The target is an antibiotic biosynthesis monooxygenase from Comamonadaceae.

Target sequence: MSLESTIKKLALITGKPHGGQALREALQTLETKTRNEPGCQAFTFFQALSNPDAFALVETFSNQAALDLHMREPHTQAFFALQLVADVQVVGIVG

Starting antibody Fv: VH: EVQLVESGGGLVQPGGSLRLSCAASGFTFSDYEMSWVRQAPGKGPEWVANILNDGSEIHYVDSVKGRFTISRDNAKNSLYLQMNSLRAEDTAVYYCARLQYMFSEDSYWGQGTLVTVSS VL: DIQMTQSPSSLSASVGDRVTVTCRASEFIFPGLNWYQQKPGKAPKVLIYAAKNLKSGVPSRFSGSGSGTDFTLTISSLQPEDFATYYCQQSFGPGFTFGQGTKLEIK

Computed backbone of the complex, before any changes:
């Protein structure tokens, strides 16, 4: 057990205007592929009730190297390259 | 606290070799990828090389490919840079660094070690 | 490699001024952009990560903005301790490429 090295993050993601269904589908693809990464312990998007273009991500990785690998995975890179995201805010780090 | 201490810098002739070392402490070294970053006098930092936590992937800036070799020894908490075929443009302070992608606020740098390549 | 181009290369300003530095990437990198501050004789320190997120302990007068390939660091009211060199750095892909820097000098 590596409690001191486990990485847990919360991020807020807001989509660009007119991204709509494409953003939701891209997030589902990212979620599915990320959950297959050996170092991913949790990776779940939540959609805001009053703003369908706003999402929260709760994610947990086994250590920092696992999170770094996630950020360079082809599926992560492909997601950002779609340019559907208007804003990303990092909100608190839970240890 | 995270500490990174570089050593092995010095004066060397063009075409010569040096080996830089970095001693890491204050964190679980084997959980992190590591980088070498250099900064020539009066210039901005230039990322030189990166190595994954287990050594399985390595990447270099184009200008040093084939001449520099990054390596690590996780049992000794140590990072290395073997520099061969040195050129005047390699003159810089070399930093051992723990850099992270996108959503991490932390970056940790050592004090640097000076490499001077001069005839 | 992703190239990062900063402007201006140097800037003279007075305490209290609003200062803006820009950074352009050769490829799409949003949100993977950091802003660093470096003072003479010291290693660079992160001010802003993931384009606009302030590092803990950094004063709120610092802010980041931009998306895609064009990014801006703003200091809303310059303080004496802010005279330094500022760098952008991409953290999107491998290579961690830095801009060439903007030196902020007292007028």
């Amino acid at each position: 057990m590596s409690l001191e090295s486990t990485i847990k993050k919360l991020a807020l993601i807001t989509g660009k205007p007119h991204g709509g269904q494409a953003l939701r589908e891209a997030l589902q693809t990212l979620e599915t592929k990320t959950r297959n990464e050996p170092g991913c312990q949790a990776f779940t998007f939540f959609q805001a009730l009053s703003n369908p273009d706003a999402f929260a991500l709760v994610e947990t990785f086994s250590n920092q190297a696992a999170l770094d690998l996630h950020m360079r995975e082809p599926h992560t890179q492909a997601f950002f390259a779609l340019q559907l995201v208007a804003d990303v805010q990092v909100v608190g780090i839970v240890g | 606290e995270v500490q990174l201490v570089e050593s092995g810098g010095g004066l060397v002739q063009p075409g010569g070799s040096l080996r830089l070392s970095c001693a890491a402490s204050g964190f679980t070294f084997s959980d992190y990828e590591m980088s070498w970053v250099r900064q020539a006098p009066g210039k901005g930092p230039e990322w030189v090389a990166n190595i994954l936590n287990d050594g399985s992937e390595i990447h270099y800036v184009d200008s040093v490919k084939g001449r520099f070799t990054i390596s690590r020894d996780n049992a000794k908490n140590s990072l290395y840079l073997q520099m061969n075929s040195l050129r005047a443009e390699d003159t810089a302070v070399y930093y051992c660094a723990r850099l992270q992608y996108m959503f991490s606020e932390d970056s940790y740098w050592g004090q640097g070690t000076l490499v001077t390549v001069s005839s | 490699d992703i190239q990062m181009t900063q402007s201006p290369s140097s800037l003279s300003a007075s305490v209290g001024d609003r200062v803006t530095v820009t950074c352009r990437a050769s490829e799409f990198i949003f949100p993977g952009l950091n802003w660093y501050q470096q003072k003479p004789g010291k290693a660079p320190k992160v001010l802003i990560y993931a384009a606009k997120n302030l590092k803990s302990g950094v004063p709120s007068r610092f802010s980041g903005s931009g998306s895609g390939t064009d990014f801006t660091l703003t200091i809303s009211s310059l303080q004496p301790e802010d005279f330094a060199t500022y760098y952008c750095q991409q953290s999107f892909g491998p290579g961690f490429t830095f801009g060439q820097g903007t030196k902020l000098e007292i007028k």

All structures and outcomes here are computed predictions, with no measured affinity behind them.

## Variant 1

The swaps are H:p.Glu57Gln + L:p.Phe30His (H: and L: mark the heavy and light chains, target residues are unprefixed, and each chain is numbered sequentially). H:Glu57 forms a salt bridge with Arg72, and L:Phe30 rests against Val85. Set against the starting design, the predicted affinity comes out behind. No reliable pose emerges, so the cause is unclear, and both swaps are dropped.

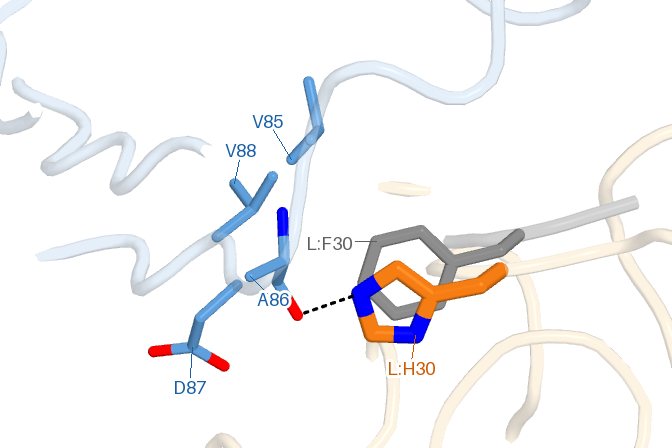
L:p.Phe30His near Val85 through Val88, with the old side chain gray, the new one orange and target residues blue. Dashes in these pictures mark polar contacts in a single prediction; the text counts only contacts that most of the models share.

## Variant 2

Let's talk about L:p.Tyr49Trp + L:p.Phe92Tyr. Framework residue L:Tyr49 grazes Val90, while L:Phe92 in CDR-L3 contacts Gln77 through packing and a backbone hydrogen bond. Predicted binding hardly changes, and neither swap is kept. L:Trp49 meets Val90 more fully, and L:Tyr92 adds a hydrogen bond to the Gln77 backbone. Both sites seem to tolerate another aromatic, though the extra contacts bring no clear benefit.

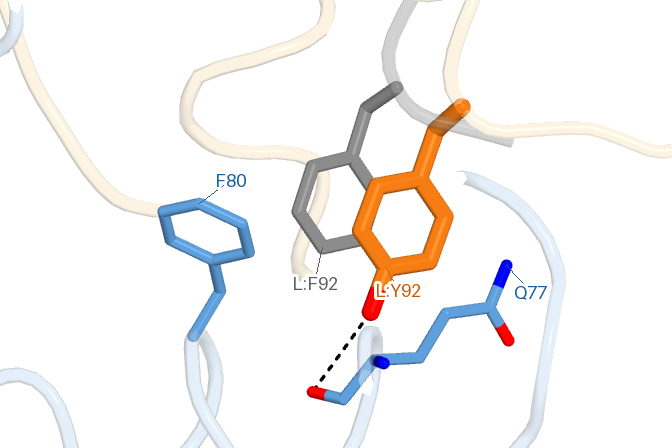
L:p.Phe92Tyr beside Gln77 and Phe80.

## Variant 3

L:p.Pro31Phe + L:p.Lys52Tyr replaces a CDR-L1 proline touching Phe80 and a CDR-L2 lysine salt-bridged to Asp87. Binding-wise, the variant is predicted to be severely impaired, and it is discarded. Its placement on the target is uncertain. Tyrosine cannot supply the lysine's charge, and phenylalanine may crowd the loop, but these effects are not separated.

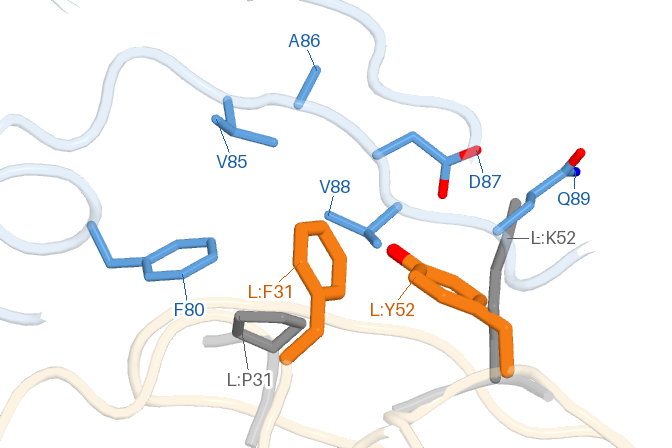
L:p.Pro31Phe + L:p.Lys52Tyr laid onto the earlier pose, near Phe80 and Asp87.

## Variant 4

H:p.Asp31Tyr + H:p.Met102Trp alters CDR-H1 and CDR-H3. H:Asp31 hydrogen-bonds to Ser5, touches Asn63 and shares a backbone hydrogen bond with Ala65; H:Met102 lies against Met71. If these swaps are applied, binding is expected to stay roughly flat, so the starting design stands.

H:Tyr31 trades the Ser5 bond for contact with Glu4. H:Trp102 extends to Phe80, Val88 and Val90, but H:Phe103 loses both valines. The larger ring may simply take over its neighbor's surface.

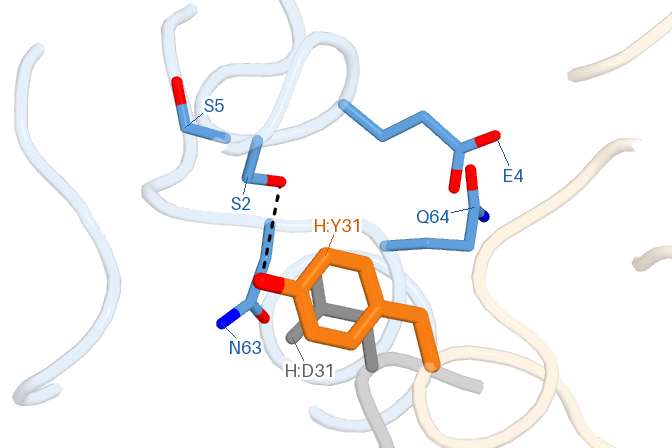
H:p.Asp31Tyr with Glu4, Ser5 and Asn63.

## Variant 5

H:p.Asn50Trp + H:p.Leu52Tyr changes CDR-H2, where H:Asn50 just reaches Arg72 and H:Leu52 contacts Leu69. Our calculations indicate that the pair favors complex formation, making this the best design so far.

H:Trp50 lies against Arg72. H:Tyr52 keeps Leu69, adds contact with Ala65 and hydrogen-bonds to that residue's backbone. Broader rings probably cover this helix better, with tyrosine also offering a polar tip, but neither swap can be credited alone.

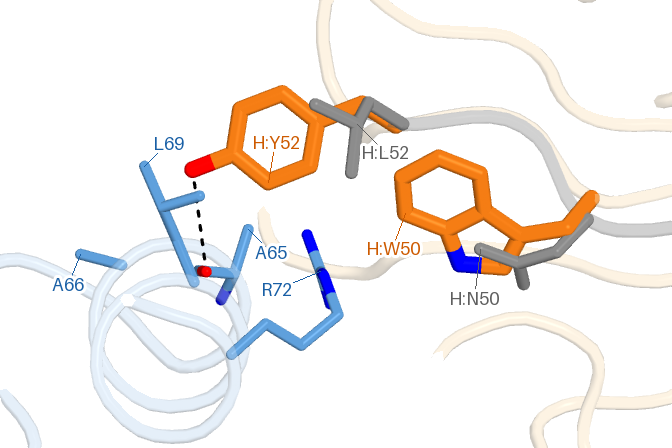
H:p.Asn50Trp + H:p.Leu52Tyr beside Ala65, Leu69 and Arg72.

## Variant 6

L:p.Pro31Leu replaces the proline resting against Phe80. After this swap, the binder is predicted to bind tighter, and the leucine is carried forward.

L:Leu31 itself only brushes Asp87 and Val88. Its neighbor L:Phe30, however, gains packing against Phe80, Val85 and Val88, while H:Phe103 gives up Phe80. Removing proline's backbone constraint may let the loop seat the adjacent ring in this hydrophobic patch.

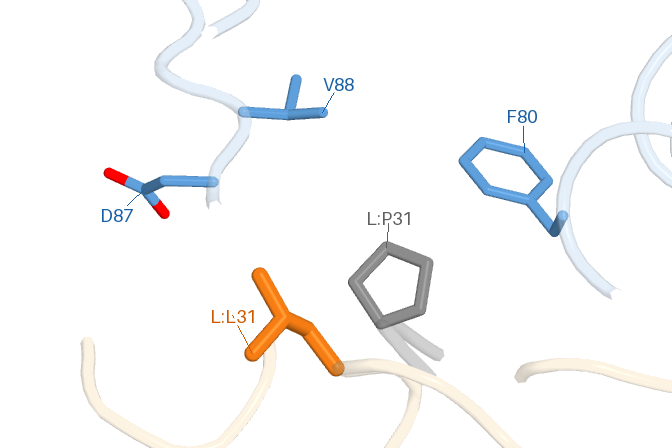
L:p.Pro31Leu with Phe80, Asp87 and Val88.

## Variant 7

L:p.Phe28His + L:p.Phe92Ser replaces two hydrophobic rings. L:Phe28 in CDR-L1 contacts Phe80, Ala81 and Gln83, and L:Phe92 now touches Phe80 as well as Gln77. Set against the best design so far, the predicted affinity comes out far behind, and the pair is dropped. There is no dependable pose, but smaller, more polar side chains plausibly cover the Phe80 region poorly.

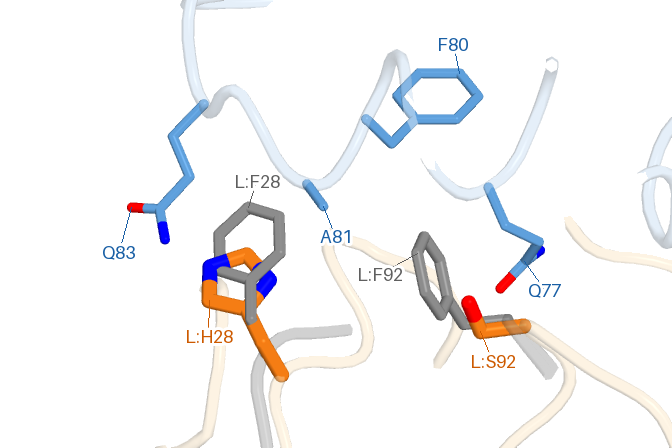
L:p.Phe28His + L:p.Phe92Ser laid onto the earlier pose, near Gln77, Phe80 and Gln83.

## Variant 8

Consider L:p.Lys52Glu, which reverses the charge of the residue salt-bridged to Asp87. It badly hurts predicted binding, so lysine stays. The complex cannot be modelled with confidence. The likely cause is that attraction to Asp87 becomes repulsion, consistent with variant 3, which also removes this positive charge.

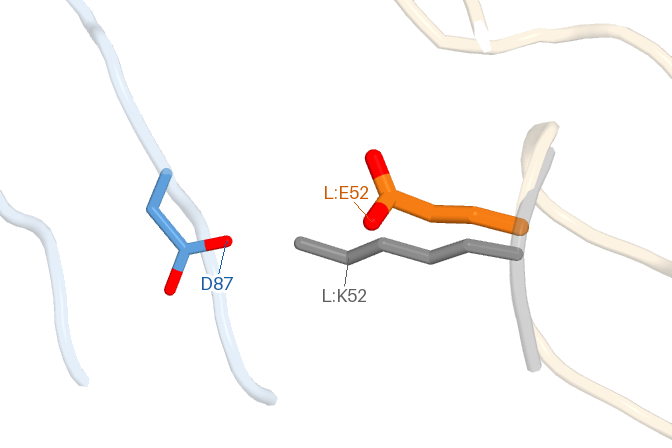
L:p.Lys52Glu beside Asp87.

## Variant 9

In H:p.Gln100Gly + L:p.Pro94Arg, the outgoing CDR-H3 glutamine touches Gln64, while the CDR-L3 proline has no lasting target contact. Binding-wise, the variant is predicted to be improved, and both swaps join the best design so far.

Neither new residue consistently touches the target, although H:Tyr101 gains a hydrogen bond to Arg72. Altered loop flexibility could be responsible, but the contacts do not settle why the pair helps or which swap matters.

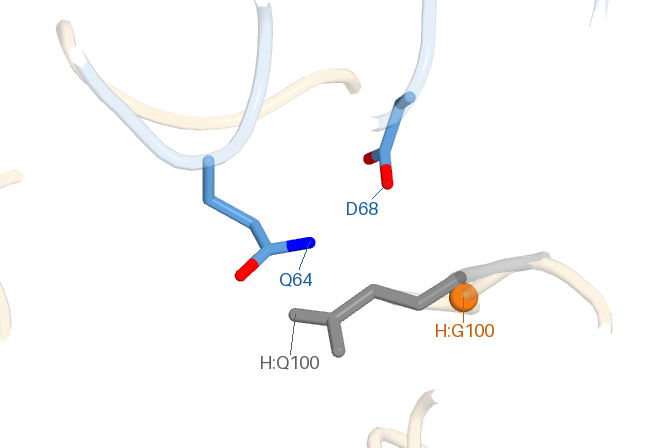
H:p.Gln100Gly near Gln64 and Asp68.

## Variant 10

H:p.Trp50Asn + H:p.Ser107Tyr removes the tryptophan lying against Arg72 and enlarges a CDR-H3 serine that makes no persistent contact. With these swaps applied, binding is expected to stay about level, and they are not adopted. Neither new residue engages the target steadily. The tryptophan therefore looks dispensable here, unless H:Tyr107 compensates indirectly.

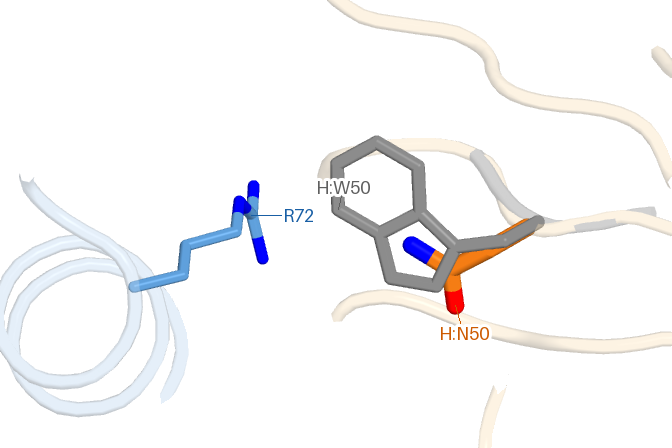
H:p.Trp50Asn beside Arg72.

## Variant 11

H:p.Glu33Arg + H:p.Trp50Asn changes two partners of Arg72. H:Trp50 leans against it, and H:Glu33 in CDR-H1 forms a salt bridge with it while sitting close to the like-charged Asp68. Our calculations indicate that the pair strongly disfavors complex formation, and it is discarded.

H:Arg33 only skims Asp68, and H:Asn50 makes no stable contact. H:Tyr52 loses Ala65, and H:Glu57 loses its salt bridge. Because variant 10 tolerates H:Asn50, suspicion falls on the arginine, which brings bulk and positive charge near Arg72.

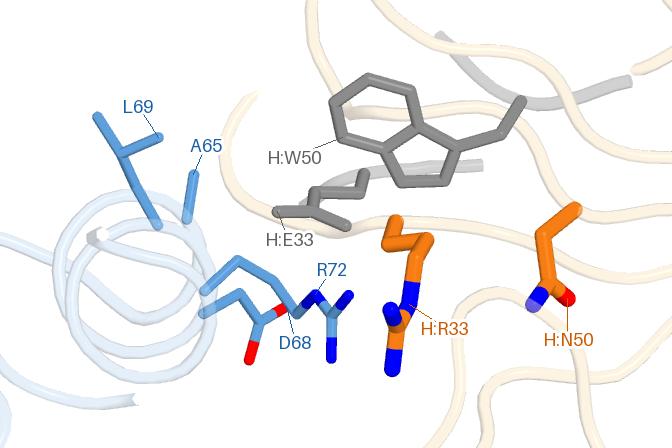
H:p.Glu33Arg + H:p.Trp50Asn with Ala65, Asp68 and Arg72.

## Variant 12

H:p.Glu33Asp + H:p.Tyr101Ser shortens the acid paired with Arg72 and removes a CDR-H3 tyrosine that covers Asp68, Met71 and Arg72, hydrogen-bonding to the last. After these swaps, the binder is predicted to bind much as before, and neither is kept.

H:Ser101 hydrogen-bonds to Asp68 and still touches Met71. Neither H:Asp33 nor H:Glu57 bridges to Arg72, so those salt bridges either contribute little or are offset by the new hydrogen bonds.

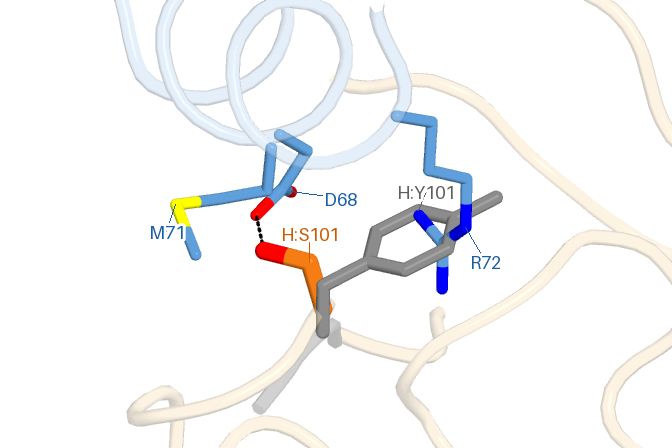
H:p.Tyr101Ser with Asp68, Met71 and Arg72.

## Variant 13

H:p.Tyr101Ile changes only the tyrosine spanning Asp68, Met71 and Arg72. Predicted affinity comes out about even with the best design so far, which stands. H:Ile101 keeps Asp68 and Met71 but loses Arg72; the H:Glu57 salt bridge also disappears, while H:Phe103 gains Phe80. Contact with Asp68 and Met71, shared by tyrosine, serine and isoleucine, may be enough here.

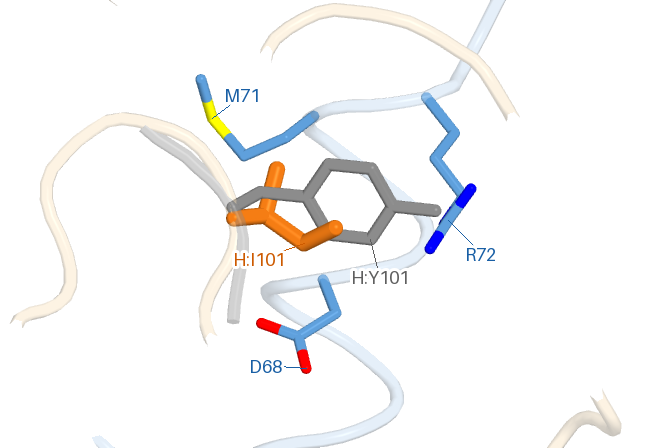
H:p.Tyr101Ile with Asp68, Met71 and Arg72.

## Variant 14

Let's turn to L:p.Phe28Leu + L:p.Phe92Lys. L:Phe28 now touches Gln83, while L:Phe92 contacts Gln77 and Phe80. The pair greatly weakens predicted binding and is dropped.

L:Leu28 retains Gln83. L:Lys92 still touches Gln77 but loses the backbone hydrogen bond to it and the Phe80 contact, and L:Phe30 loses Val85, Ala86 and Asp87. A flexible, charged side chain probably suits Phe80 poorly, although the leucine may share responsibility.

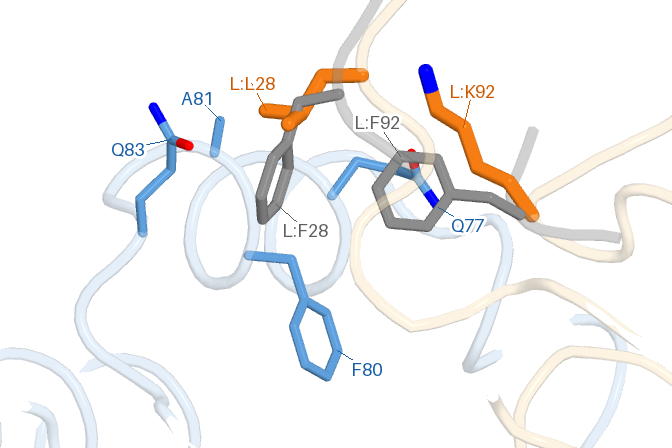
L:p.Phe28Leu + L:p.Phe92Lys near Gln77, Phe80 and Gln83.

## Variant 15

L:p.Phe30Gln replaces the ring nestled against Phe80 and the stretch from Val85 to Val88. In predicted binding, the variant is impaired, so phenylalanine stays. L:Gln30 keeps Phe80 and Val85 but loses the strand residues Ala86, Asp87 and Val88. A polar amide apparently cannot match the ring's broad hydrophobic face.

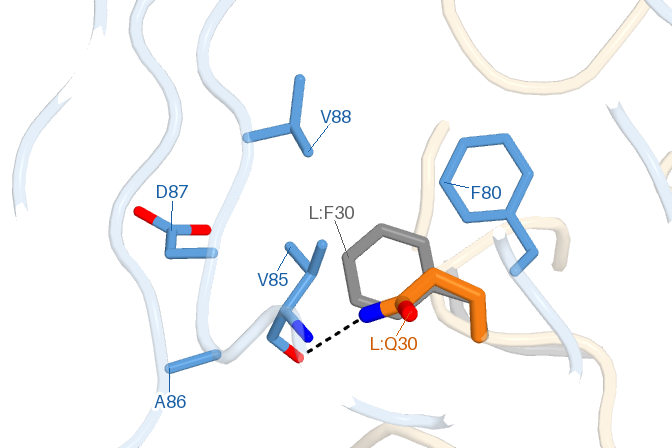
L:p.Phe30Gln with Phe80 and Val85 through Val88.

## Variant 16

H:p.Asp106Thr + L:p.Phe30Ile replaces a CDR-H3 aspartate that grazes Gln64 and the ring spanning Phe80 and Val85 through Val88. If both are applied, binding is expected to fall sharply, so neither is kept. No trustworthy pose is available. Branched isoleucine may fit this patch poorly despite being hydrophobic, but an effect of H:Thr106 on its loop cannot be excluded.

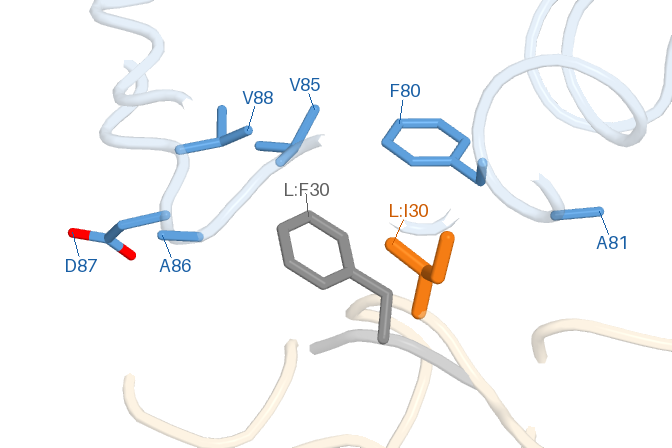
L:p.Phe30Ile laid onto the earlier pose, near Phe80, Val85 and Val88.

## The final design and what the target wants

The overall best is variant 9, carrying H:p.Asn50Trp + H:p.Leu52Tyr + H:p.Gln100Gly + L:p.Pro31Leu + L:p.Pro94Arg. Its interface is confidently modelled, and its predicted binding is far better than the starting design's.

Final sequence: VH: EVQLVESGGGLVQPGGSLRLSCAASGFTFSDYEMSWVRQAPGKGPEWVAWIYNDGSEIHYVDSVKGRFTISRDNAKNSLYLQMNSLRAEDTAVYYCARLGYMFSEDSYWGQGTLVTVSS VL: DIQMTQSPSSLSASVGDRVTVTCRASEFIFLGLNWYQQKPGKAPKVLIYAAKNLKSGVPSRFSGSGSGTDFTLTISSLQPEDFATYYCQQSFGRGFTFGQGTKLEIK

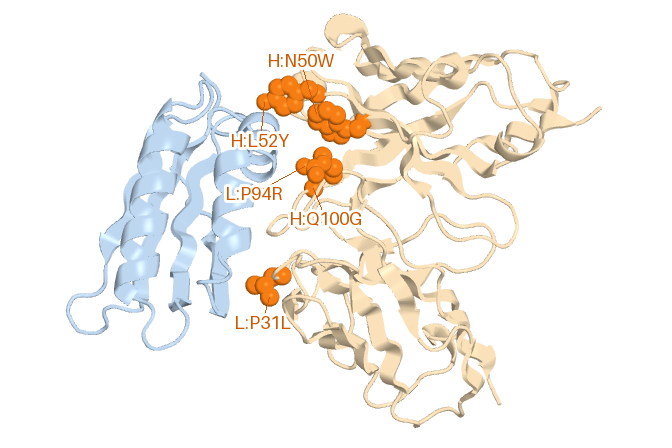
The whole final complex, with the target pale blue, the binder pale orange and side chains that differ from the start as orange spheres.

On the light chain, the predictions favor a positive charge at L:Lys52 opposite Asp87 and aromatic rings around Phe80. Phenylalanine suits L:30, with leucine rather than proline beside it at L:31, and L:92 accepts phenylalanine or tyrosine. L:Phe28 is worth keeping, though it is only ever changed together with L:92. Avoid an acid at L:52, glutamine at L:30, and replacing both L:Phe28 and L:Phe92 with smaller or charged residues.

On the heavy chain, they favor covering the helix from Ala65 to Arg72, as H:Tyr52 and H:Trp50 do, although the tryptophan appears replaceable. An acid at H:33 is the safer choice and arginine is best avoided, yet no individual salt bridge to Arg72 is shown to be essential. H:101 tolerates varied side chains that reach Asp68 and Met71, while H:Met102 and H:Phe103 supply hydrophobic contact with Met71. H:Gly100 and L:Arg94 are favored as a pair, possibly through loop shape, since neither holds the target directly.